# Side-chain chemistry at a minibinder interface with an SCP2 domain

The site examined here posed a problem of mixed chemistry. Its largely helical surface placed leucine, methionine and phenylalanine beside arginine, aspartate and asparagine, so a partner had to cover nonpolar groups without stranding charges or hydrogen-bonding groups. The target was an SCP2 domain-containing protein from Actinomycetota, and the binder was a 94-residue minibinder. All structures and binding effects were computed, and none was measured.

Target sequence: MANFLTDEWFDAMIERAAGTIASPVITMTLQQTVTTDSTVVWHTIIAGGTVQIVRGEAATADVRLVTNLATAKGINDGTVSAQRAFLDGELQIGGDLNALMAAREALAGLTLFTP

Starting binder sequence: SKAEELLKKIGLDIKASVIKSADDVNFVLLLAVRALQKGKKPPLRKKRIDELFEFSEKAFDEALKKYGGDPVKAAEKALEAIIEKAQKIVDEDN

Folding the sequences together gives this model.
């Protein structure tokens, strides 16, 4: 299993996103940020029936998800509940929640916190 | 809708049309609890959160039976009861 947030981990996530089929009417960009000294950012683009993960910041994002490294690692390895982290304020979600809800099926297994 | 009005009062602008399943209702409940807790400490304990999610699933199932298997209508009606329950629990813990 690739170590979290490594190049290999992102290569696997990019492949998984590319293999996902979404409804052609769903359009949204989700930006995910893990705050560390170097801060890691990537975004997921759902458009035209496809899903794409791209490293780096999006020019614009409909939804932003932000968490810290310890929380992100815990969610990824199953030692931290994403729901609890959100309620405790360790994981923040902002932006167009309607867009997030509409896209939830396409995002399944592609985010740290799937609706 | 009534559910949309209740959600707006706590700062959540979510359309009923995107809430179509028990999973959707549970996510909205999570957002609502976070919104209801804002500015108050401490956050709800795990046991209270579990009670809310159990209540939420029961409320959705009951609404689904009552409204002929219509999941959008069921979610809307379940949310009315769920938001009131969440407010009560948050108030009790503060």
């Amino acid at each position: 299993m690739a170590n979290f947030l490594t190049d290999e981990w992102f290569d696997a996530m990019i492949e998984r996103a590319a293999g996902t089929i979404a409804s052609p009417v769903i359009t949204m960009t989700l930006q995910q940020t893990v705050t560390t000294d170097s801060t890691v950012v990537w975004h997921t683009i759902i458009a035209g029936g496809t899903v794409q993960i791209v490293r780096g910041e999006a020019a614009t994002a409909d939804v932003r998800l932000v968490t810290n490294l310890a929380t992100a690692k815990g969610i990824n390895d199953g030692t931290v509940s994403a729901q609890r982290a959100f309620l405790d304020g360790e994981l923040q979600i902002g932006g167009d929640l309607n867009a997030l809800m509409a896209a939830r099926e396409a995002l399944a297994g592609l985010t740290l916190f799937t609706p | 809708s009534k559910a949309e009005e209740l959600l707006k009062k706590i700062g959540l602008d979510i359309k009923a049309s995107v809430i179509k399943s028990a999973d959707d209702v549970n996510f909205v409940l999570l957002l609502a609890v976070r919104a209801l807790q804002k500015g108050k400490k401490p956050p709800l304990r795990k046991k209270r959160i579990d009670e809310l999610f159990e209540f939420s699933e029961k409320a959705f199932d009951e609404a689904l039976k009552k409204y002929g298997g219509d999941p959008v209508k069921a979610a809307e009606k379940a949310l009315e009861a769920i938001i009131e329950k969440a407010q009560k629990i948050v108030d009790e813990d503060n």

Each variant was made from, and compared with, the best design available at that point, called the template. Mutations always refer to the binder.

## The loop, helix 2 and the supporting scaffold

The first variant carried V18K, in a binder loop where the valine rested against target M101. Our calculations indicated that the mutation disfavored complex formation. The lysine lay against target N98 instead, suggesting that the loss of nonpolar contact with the methionine was costly in this setting. The starting design remained the template.

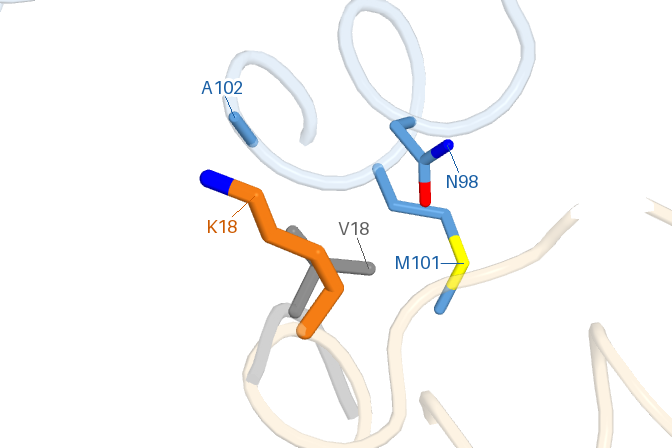
V18K near target N98, M101 and A102, with the old side chain in gray, the new one in orange and target residues in blue. Dashes in these pictures mark polar contacts in a single prediction; some don't hold up in repeat predictions, and the text doesn't count them.

A63E altered a helix 3 alanine that had no persistent contact with the target. Were the binder to take on this mutation, the predicted result would be essentially no change in binding. The glutamate also stayed clear of the target, which probably left its charge with little to influence. It was not retained.

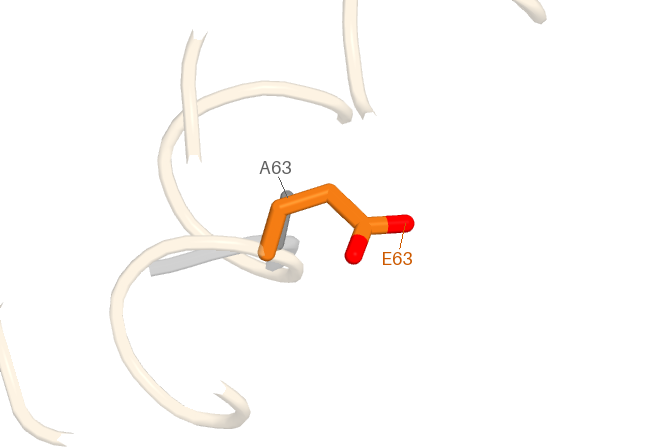
A63E, with no target residue near enough to be drawn.

L31K placed a lysine in helix 2, where the leucine lay against target F86. Per the model, it probably lowered affinity sharply. No reliable bound arrangement was obtained, and the variant was dropped. A likely explanation was that the leucine helped to shield a nonpolar surface, where a charged amine would lose its water without gaining a partner.

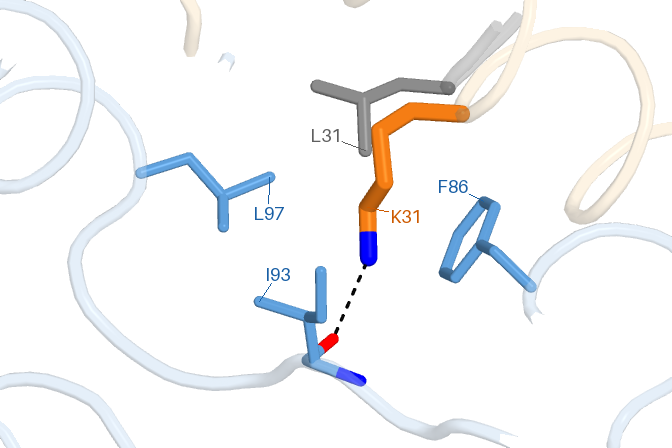
L31K beside target F86, I93 and L97.

Y67N replaced a loop tyrosine that lay outside the interface. This variant was predicted to keep about the same affinity. The asparagine made no lasting target contact either, so the aromatic ring appeared dispensable for recognition. The template was unchanged.

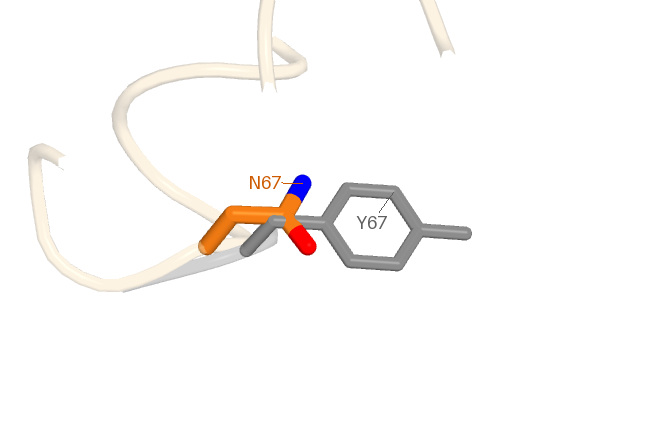
Y67N, with no target residue within drawing distance.

L30R changed a helix 2 leucine nestled among target Q83, F86, L87 and F113. Our calculations indicated that it was roughly neutral toward complex formation. The arginine reached the same residues except F113. Elsewhere, binder L31 gained contact with target L97, binder I49 left target L87, and binder K46 approached the similarly charged target R84. The arginine's long aliphatic stem may have stood in for leucine while its charged tip stayed solvated. L30 was kept.

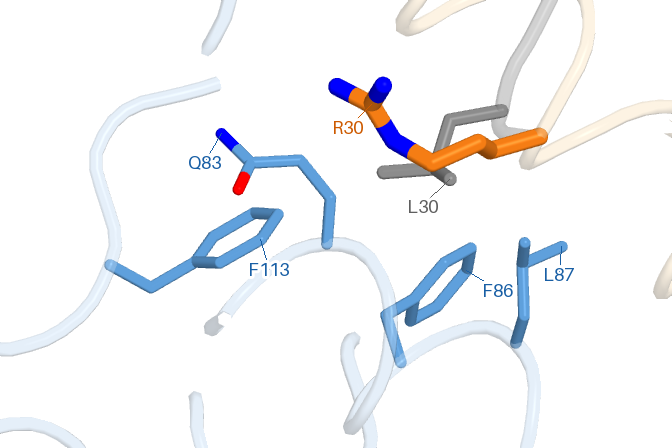
L30R among target Q83, F86, L87 and F113.

A75L enlarged a helix 4 alanine that had no stable contact with the target. With this mutation, the modelled result was an improvement in binding, and the variant became the template. The leucine did not engage the target itself, but binder V18 gained contact with target N98, binder D50 formed a salt bridge with target R84, and binder F53 met target L87. The larger side chain may have adjusted the binder's internal packing, bringing helix 3 into better register.

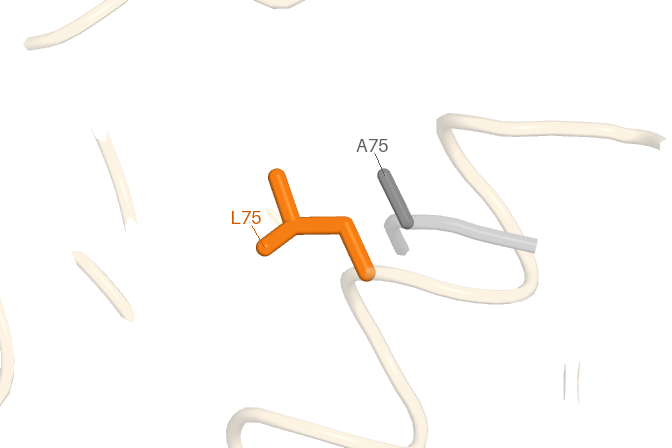
A75L, with the old binder superimposed on the new pose and no target residue close enough to show.

## The surface around target N98 and M101

The next variant combined K15F and F27V. Binder K15 lay against target N98 and hydrogen-bonded to it through the backbone, while binder F27, in helix 2, was surrounded by target I93, L100, M101, F113 and P115. Per the model, the pair probably reduced affinity severely. The complex could not be placed with confidence, and neither mutation was kept. Valine would plausibly underfill the space occupied by the ring, although its effect could not be separated from that of K15F.

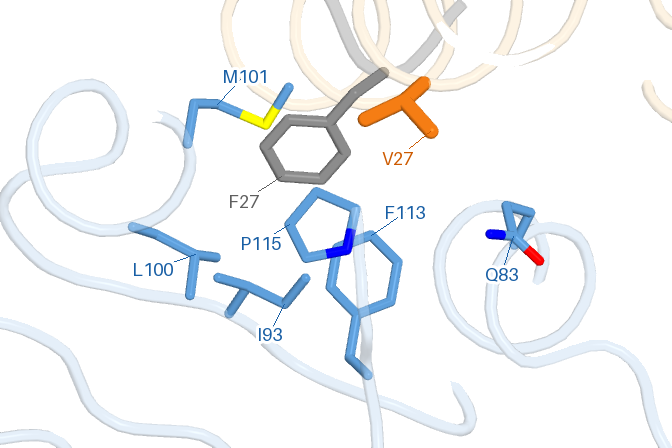
F27V among target Q83, I93, L100, M101, F113 and P115.

D24F and V33Y were introduced together in helix 2. The aspartate touched target M101 and formed a salt bridge with target R104, whereas the valine only grazed target L87. The double variant was predicted to lose a great deal of affinity, and it was discarded with no dependable binding mode. Removal of the salt bridge, crowding by either new ring, or both could have been responsible.

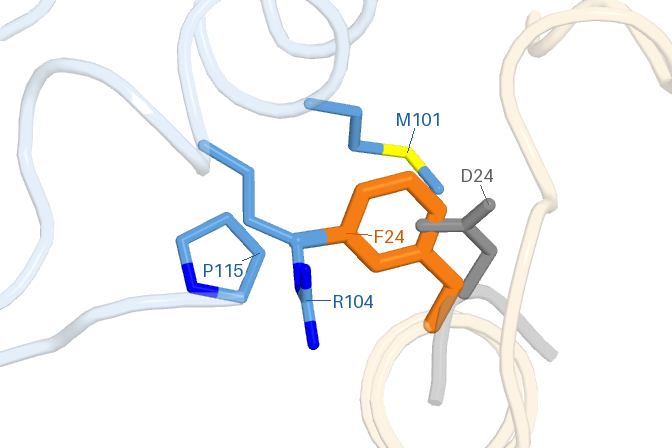
D24F near target M101, R104 and P115.

K15D reversed the charge of the loop lysine that contacted target N98 and made a backbone hydrogen bond to it. Our calculations indicated little effect on complex formation. The aspartate preserved both interactions and added another hydrogen bond to N98, while binder V18 lost contact with N98 and binder V28 with target M101. These changes may have offset one another, and tolerance of either charge was consistent with a mainly backbone role. The template stood.

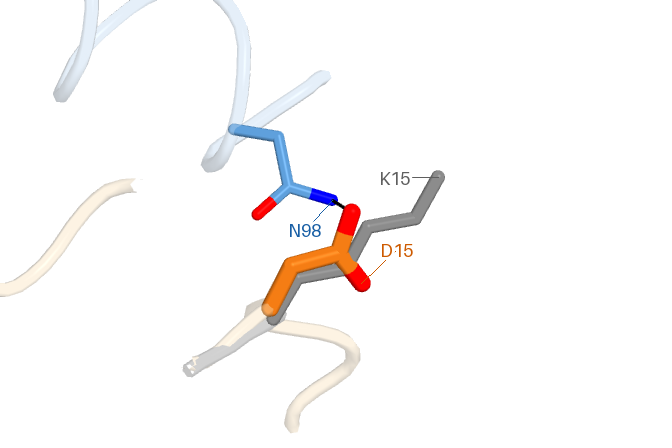
K15D beside target N98.

I19W put a tryptophan in place of a loop isoleucine that brushed target M101. Were the binder to adopt it, the expected result would be a loss of binding. The tryptophan made no closer contact with M101. Meanwhile, binder I14 separated from target L97, binder K15 lost its packing against target N98, and binder D50 neared the negative charge of target D88. The bulky ring probably disturbed the loop without covering useful surface, and it was rejected.

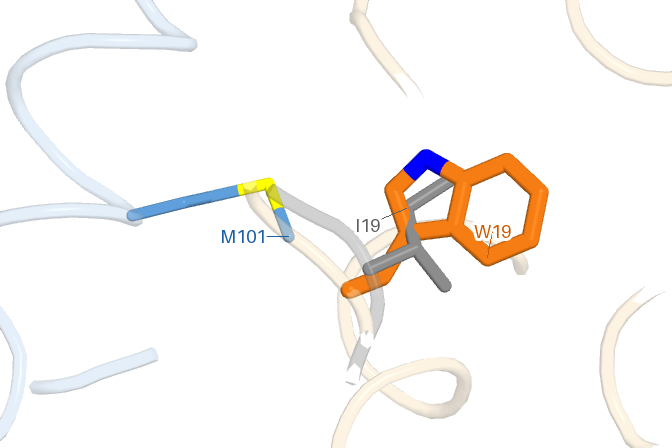
I19W beside target M101.

V18K was then revisited together with Q37S. In this template, binder V18 touched target N98 and M101, while binder Q37, in helix 2, no longer made its initial hydrogen bond to the target L87 backbone. Per the model, the combination probably boosted affinity, and both mutations entered the template. This time the lysine touched M101 as well as N98, and the serine made no regular contact. Binder F53 reached target R84, although binder F27 lost target I93, binder I49 drew back from target L87, and binder D50 approached target D88. The contacts did not clearly explain the gain. Because V18K alone had been unfavorable earlier, the difference could have reflected Q37S, the A75L background, or both.

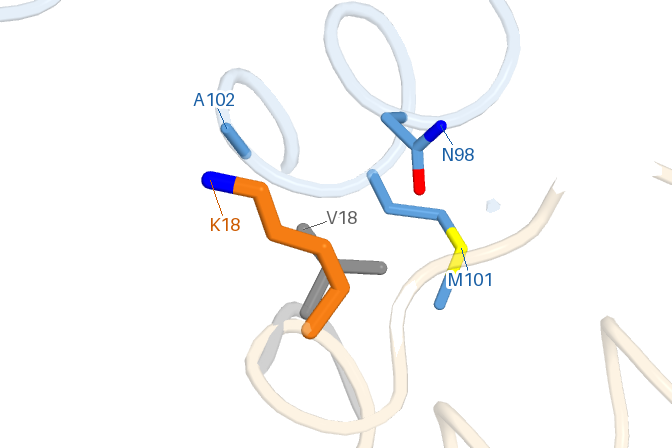
V18K near target N98, M101 and A102.

V28I slightly enlarged a helix 2 side chain that lay against target M101. The variant was computed to keep its affinity, more or less. Isoleucine maintained that contact, while binder I49 regained target L87 and binder F53 lost target R84. Either branched nonpolar residue seemed adequate, and valine was retained.

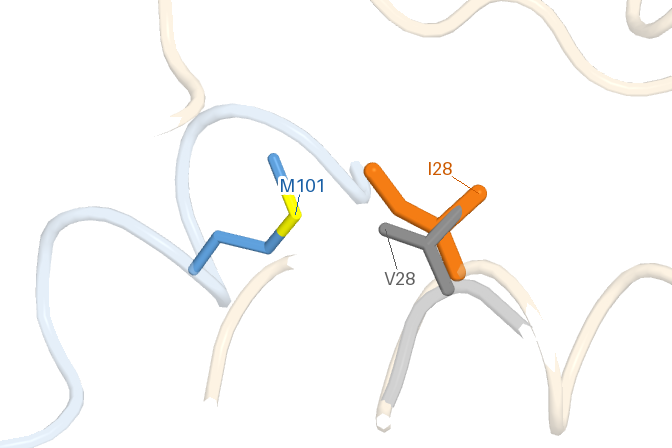
V28I against target M101.

Another variant combined D13A, K15A, K18M and L30A. Binder D13 and K15 made backbone hydrogen bonds to target N98, K15 and K18 lay against it, and K18 also touched target M101. Binder L30 covered target Q83, F86, L87 and F113. Our calculations indicated that the set strongly disfavored complex formation. It yielded no trustworthy docked structure and was abandoned. Alanine at position 30 would have removed the aliphatic bulk shared by leucine and arginine, but the loop mutations could also have contributed.

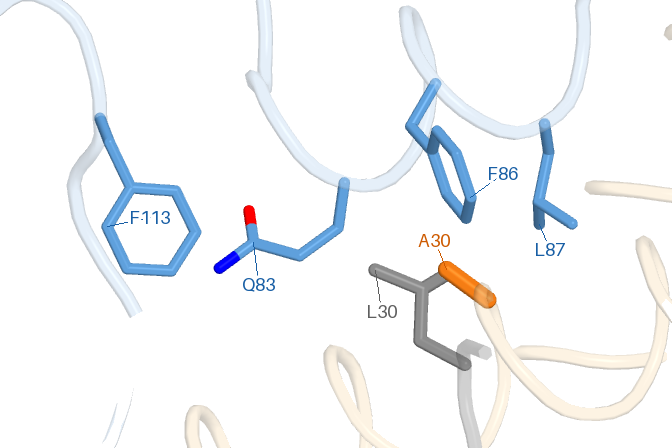
L30A among target Q83, F86, L87 and F113.

D13G removed the side chain of the loop aspartate whose backbone bonded to target N98. With this mutation, the predicted result was no appreciable change in binding. Glycine made the same hydrogen bond, as expected for an interaction that needs only main-chain atoms. The template kept D13.

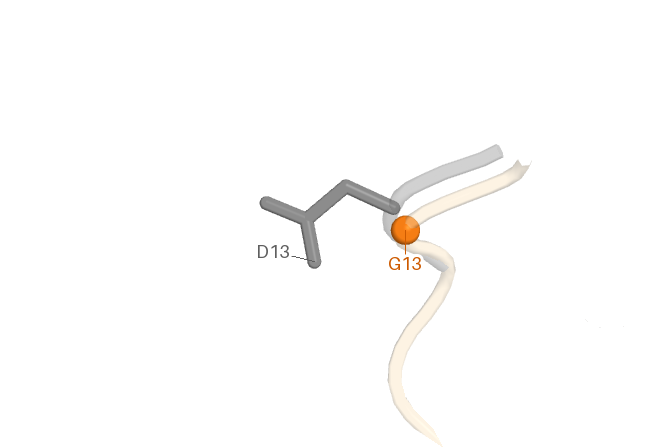
D13G, with no target residue close enough to appear.

## The target's R84–D88 segment and the neighboring nonpolar surface

L12A, L31K, R34I and F53Q were tested as a group. Binder L12 skimmed target L97, and binder L31 touched target F86 and L97. Binder R34 lay against target F86 and hydrogen-bonded to its backbone, while binder F53 contacted target R84 and L87. Per the model, the group probably caused a large drop in affinity. No credible complex emerged, and the template was kept. L31K had been similarly damaging alone and might have sufficed, so little could be concluded about the other mutations.

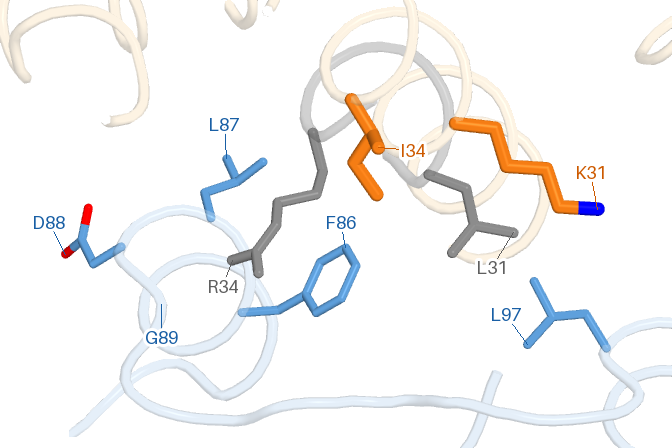
R34I and L31K near target F86, L87, D88, G89 and L97, with the variant overlaid on the earlier design's pose.

K15T, I49R, F53Y and I89F made up the next variant. Binder K15 touched target N98 and bonded to it through the backbone. In helix 3, I49 only just reached target L87 and F53 lay against target R84 and L87, while I89 in helix 4 was away from the interface. This variant was predicted to gain affinity and became the template.

Binder T15 kept the backbone bond and added a further hydrogen bond to target N98. Binder R49 lay along target L87 and D88, hydrogen-bonded to the L87 backbone and formed a salt bridge with D88, despite approaching the positive target R84. Binder Y53 retained only target L87, and F89 remained out of contact. Binder V28 and V33 lost touch with target M101 and L87, respectively. The new polar interactions offered a plausible explanation, but no single mutation could be credited.

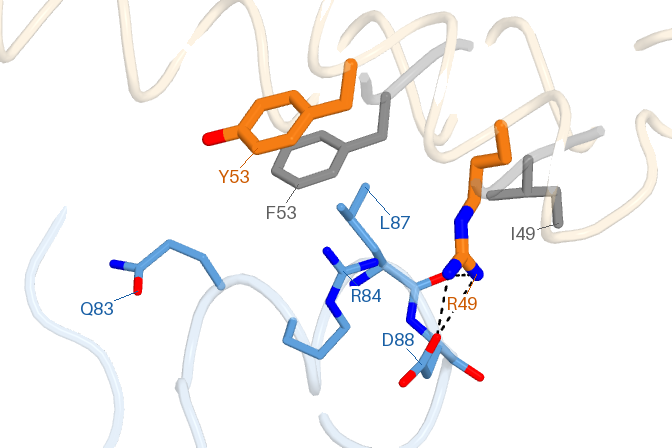
I49R and F53Y beside target Q83, R84, L87 and D88.

F27N, L30I, L31I and R49M were then combined. Binder F27 contacted target L100, M101, F113 and P115; L30 contacted target Q83, F86, L87 and F113; and L31 contacted target F86 and L97. Binder R49 supplied the interactions with target L87 and D88. Our calculations indicated that the combination heavily disfavored complex formation. Its position on the target was unresolved, and it was set aside. Loss of the aromatic ring, altered branching at the leucine positions and removal of the salt bridge were all possible causes.

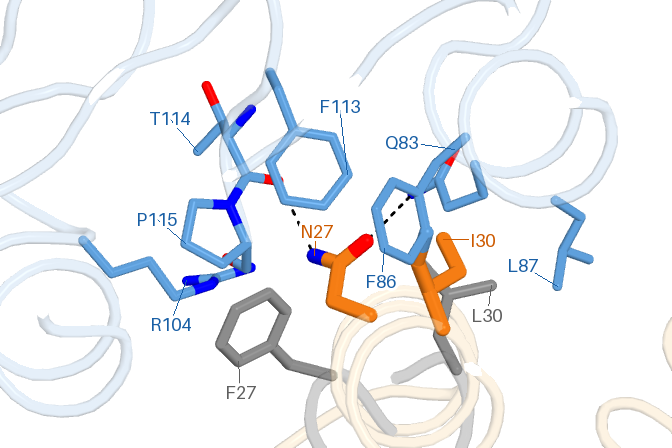
F27N and L30I near target Q83, F86, L87, R104, F113, T114 and P115.

F27H changed only the phenylalanine enclosed by target L100, M101, F113 and P115. Were the binder to take on this mutation, the predicted result would be a major loss of binding. Histidine lay against target R104 and P115 and hydrogen-bonded to the P115 backbone, but no longer touched L100, M101 or F113. Binder L31 also lost target L97, while binder V28 regained target M101. The smaller, polar ring apparently could not replace the buried hydrocarbon surface, consistent with the variants containing valine or asparagine here. F27 was retained.

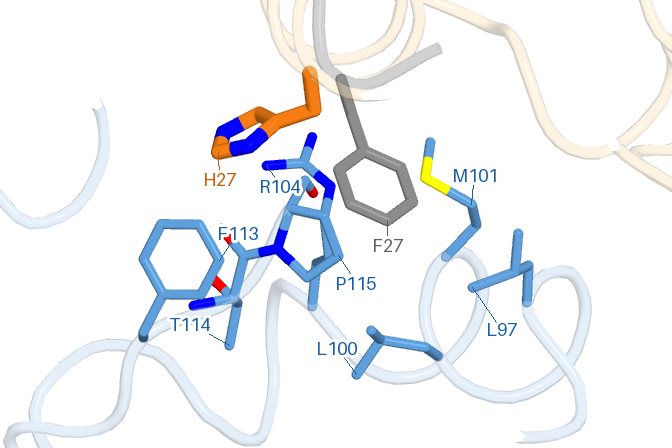
F27H among target L97, L100, M101, R104, F113, T114 and P115.

R49Y replaced the arginine that bridged to target D88, bonded to the target L87 backbone and sat near target R84. Per the model, it probably lowered affinity. Tyrosine kept only the packing against L87. Although neither position 49 nor binder K46 now placed a positive charge near R84, this relief apparently did not compensate for the lost salt bridge and hydrogen bond. The mutation was not adopted.

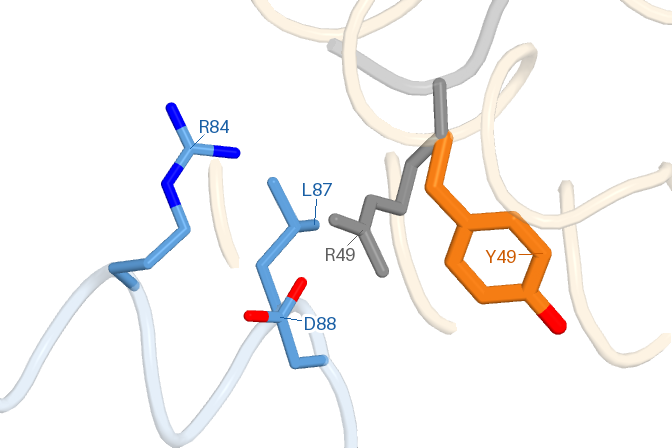
R49Y beside target R84, L87 and D88.

## The assembled interface

The best design overall carried K15T, V18K, Q37S, I49R, F53Y, A75L and I89F. It was predicted to bind far better than the starting design, with a confidently modelled interface.

Final binder sequence: SKAEELLKKIGLDITASKIKSADDVNFVLLLAVRALSKGKKPPLRKKRRDELYEFSEKAFDEALKKYGGDPVKALEKALEAIIEKAQKFVDEDN

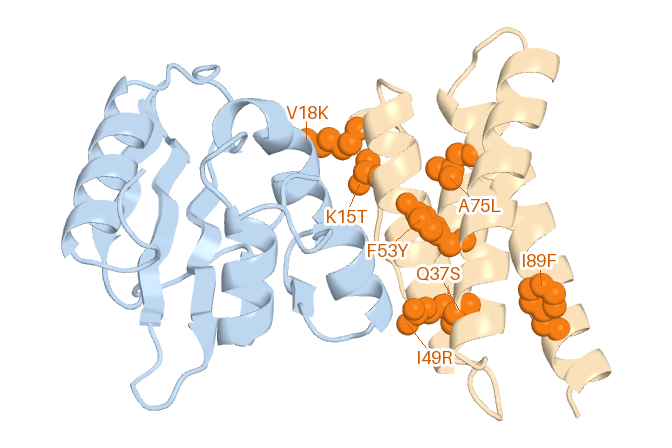
The complete final complex, with the target in pale blue, the binder in pale orange and side chains that differ from the start as orange spheres.

The predictions favored a nonpolar center on binder helix 2, with phenylalanine at position 27 against target L100, M101, F113 and P115, and leucine at position 31 against target F86 and L97. Position 30, over target Q83, F86 and L87, accepted leucine or the long stem of arginine.

At the edges, the predictions favored arginine at binder position 49, paired with target D88 and the L87 backbone. The best design also paired binder D24 and D50 with target R104 and R84, bonded binder R34 to the target F86 backbone, and rested binder Y53 on target L87, although none of these was tested alone. Binder positions 13 and 15 held target N98 through the main chain and allowed some freedom in their side chains. Away from the interface, leucine was favored over alanine at position 75.

The modelled results argued against a smaller or polar residue at binder position 27, lysine at 31, a bulky tryptophan at 19, and trading the arginine at 49 for tyrosine.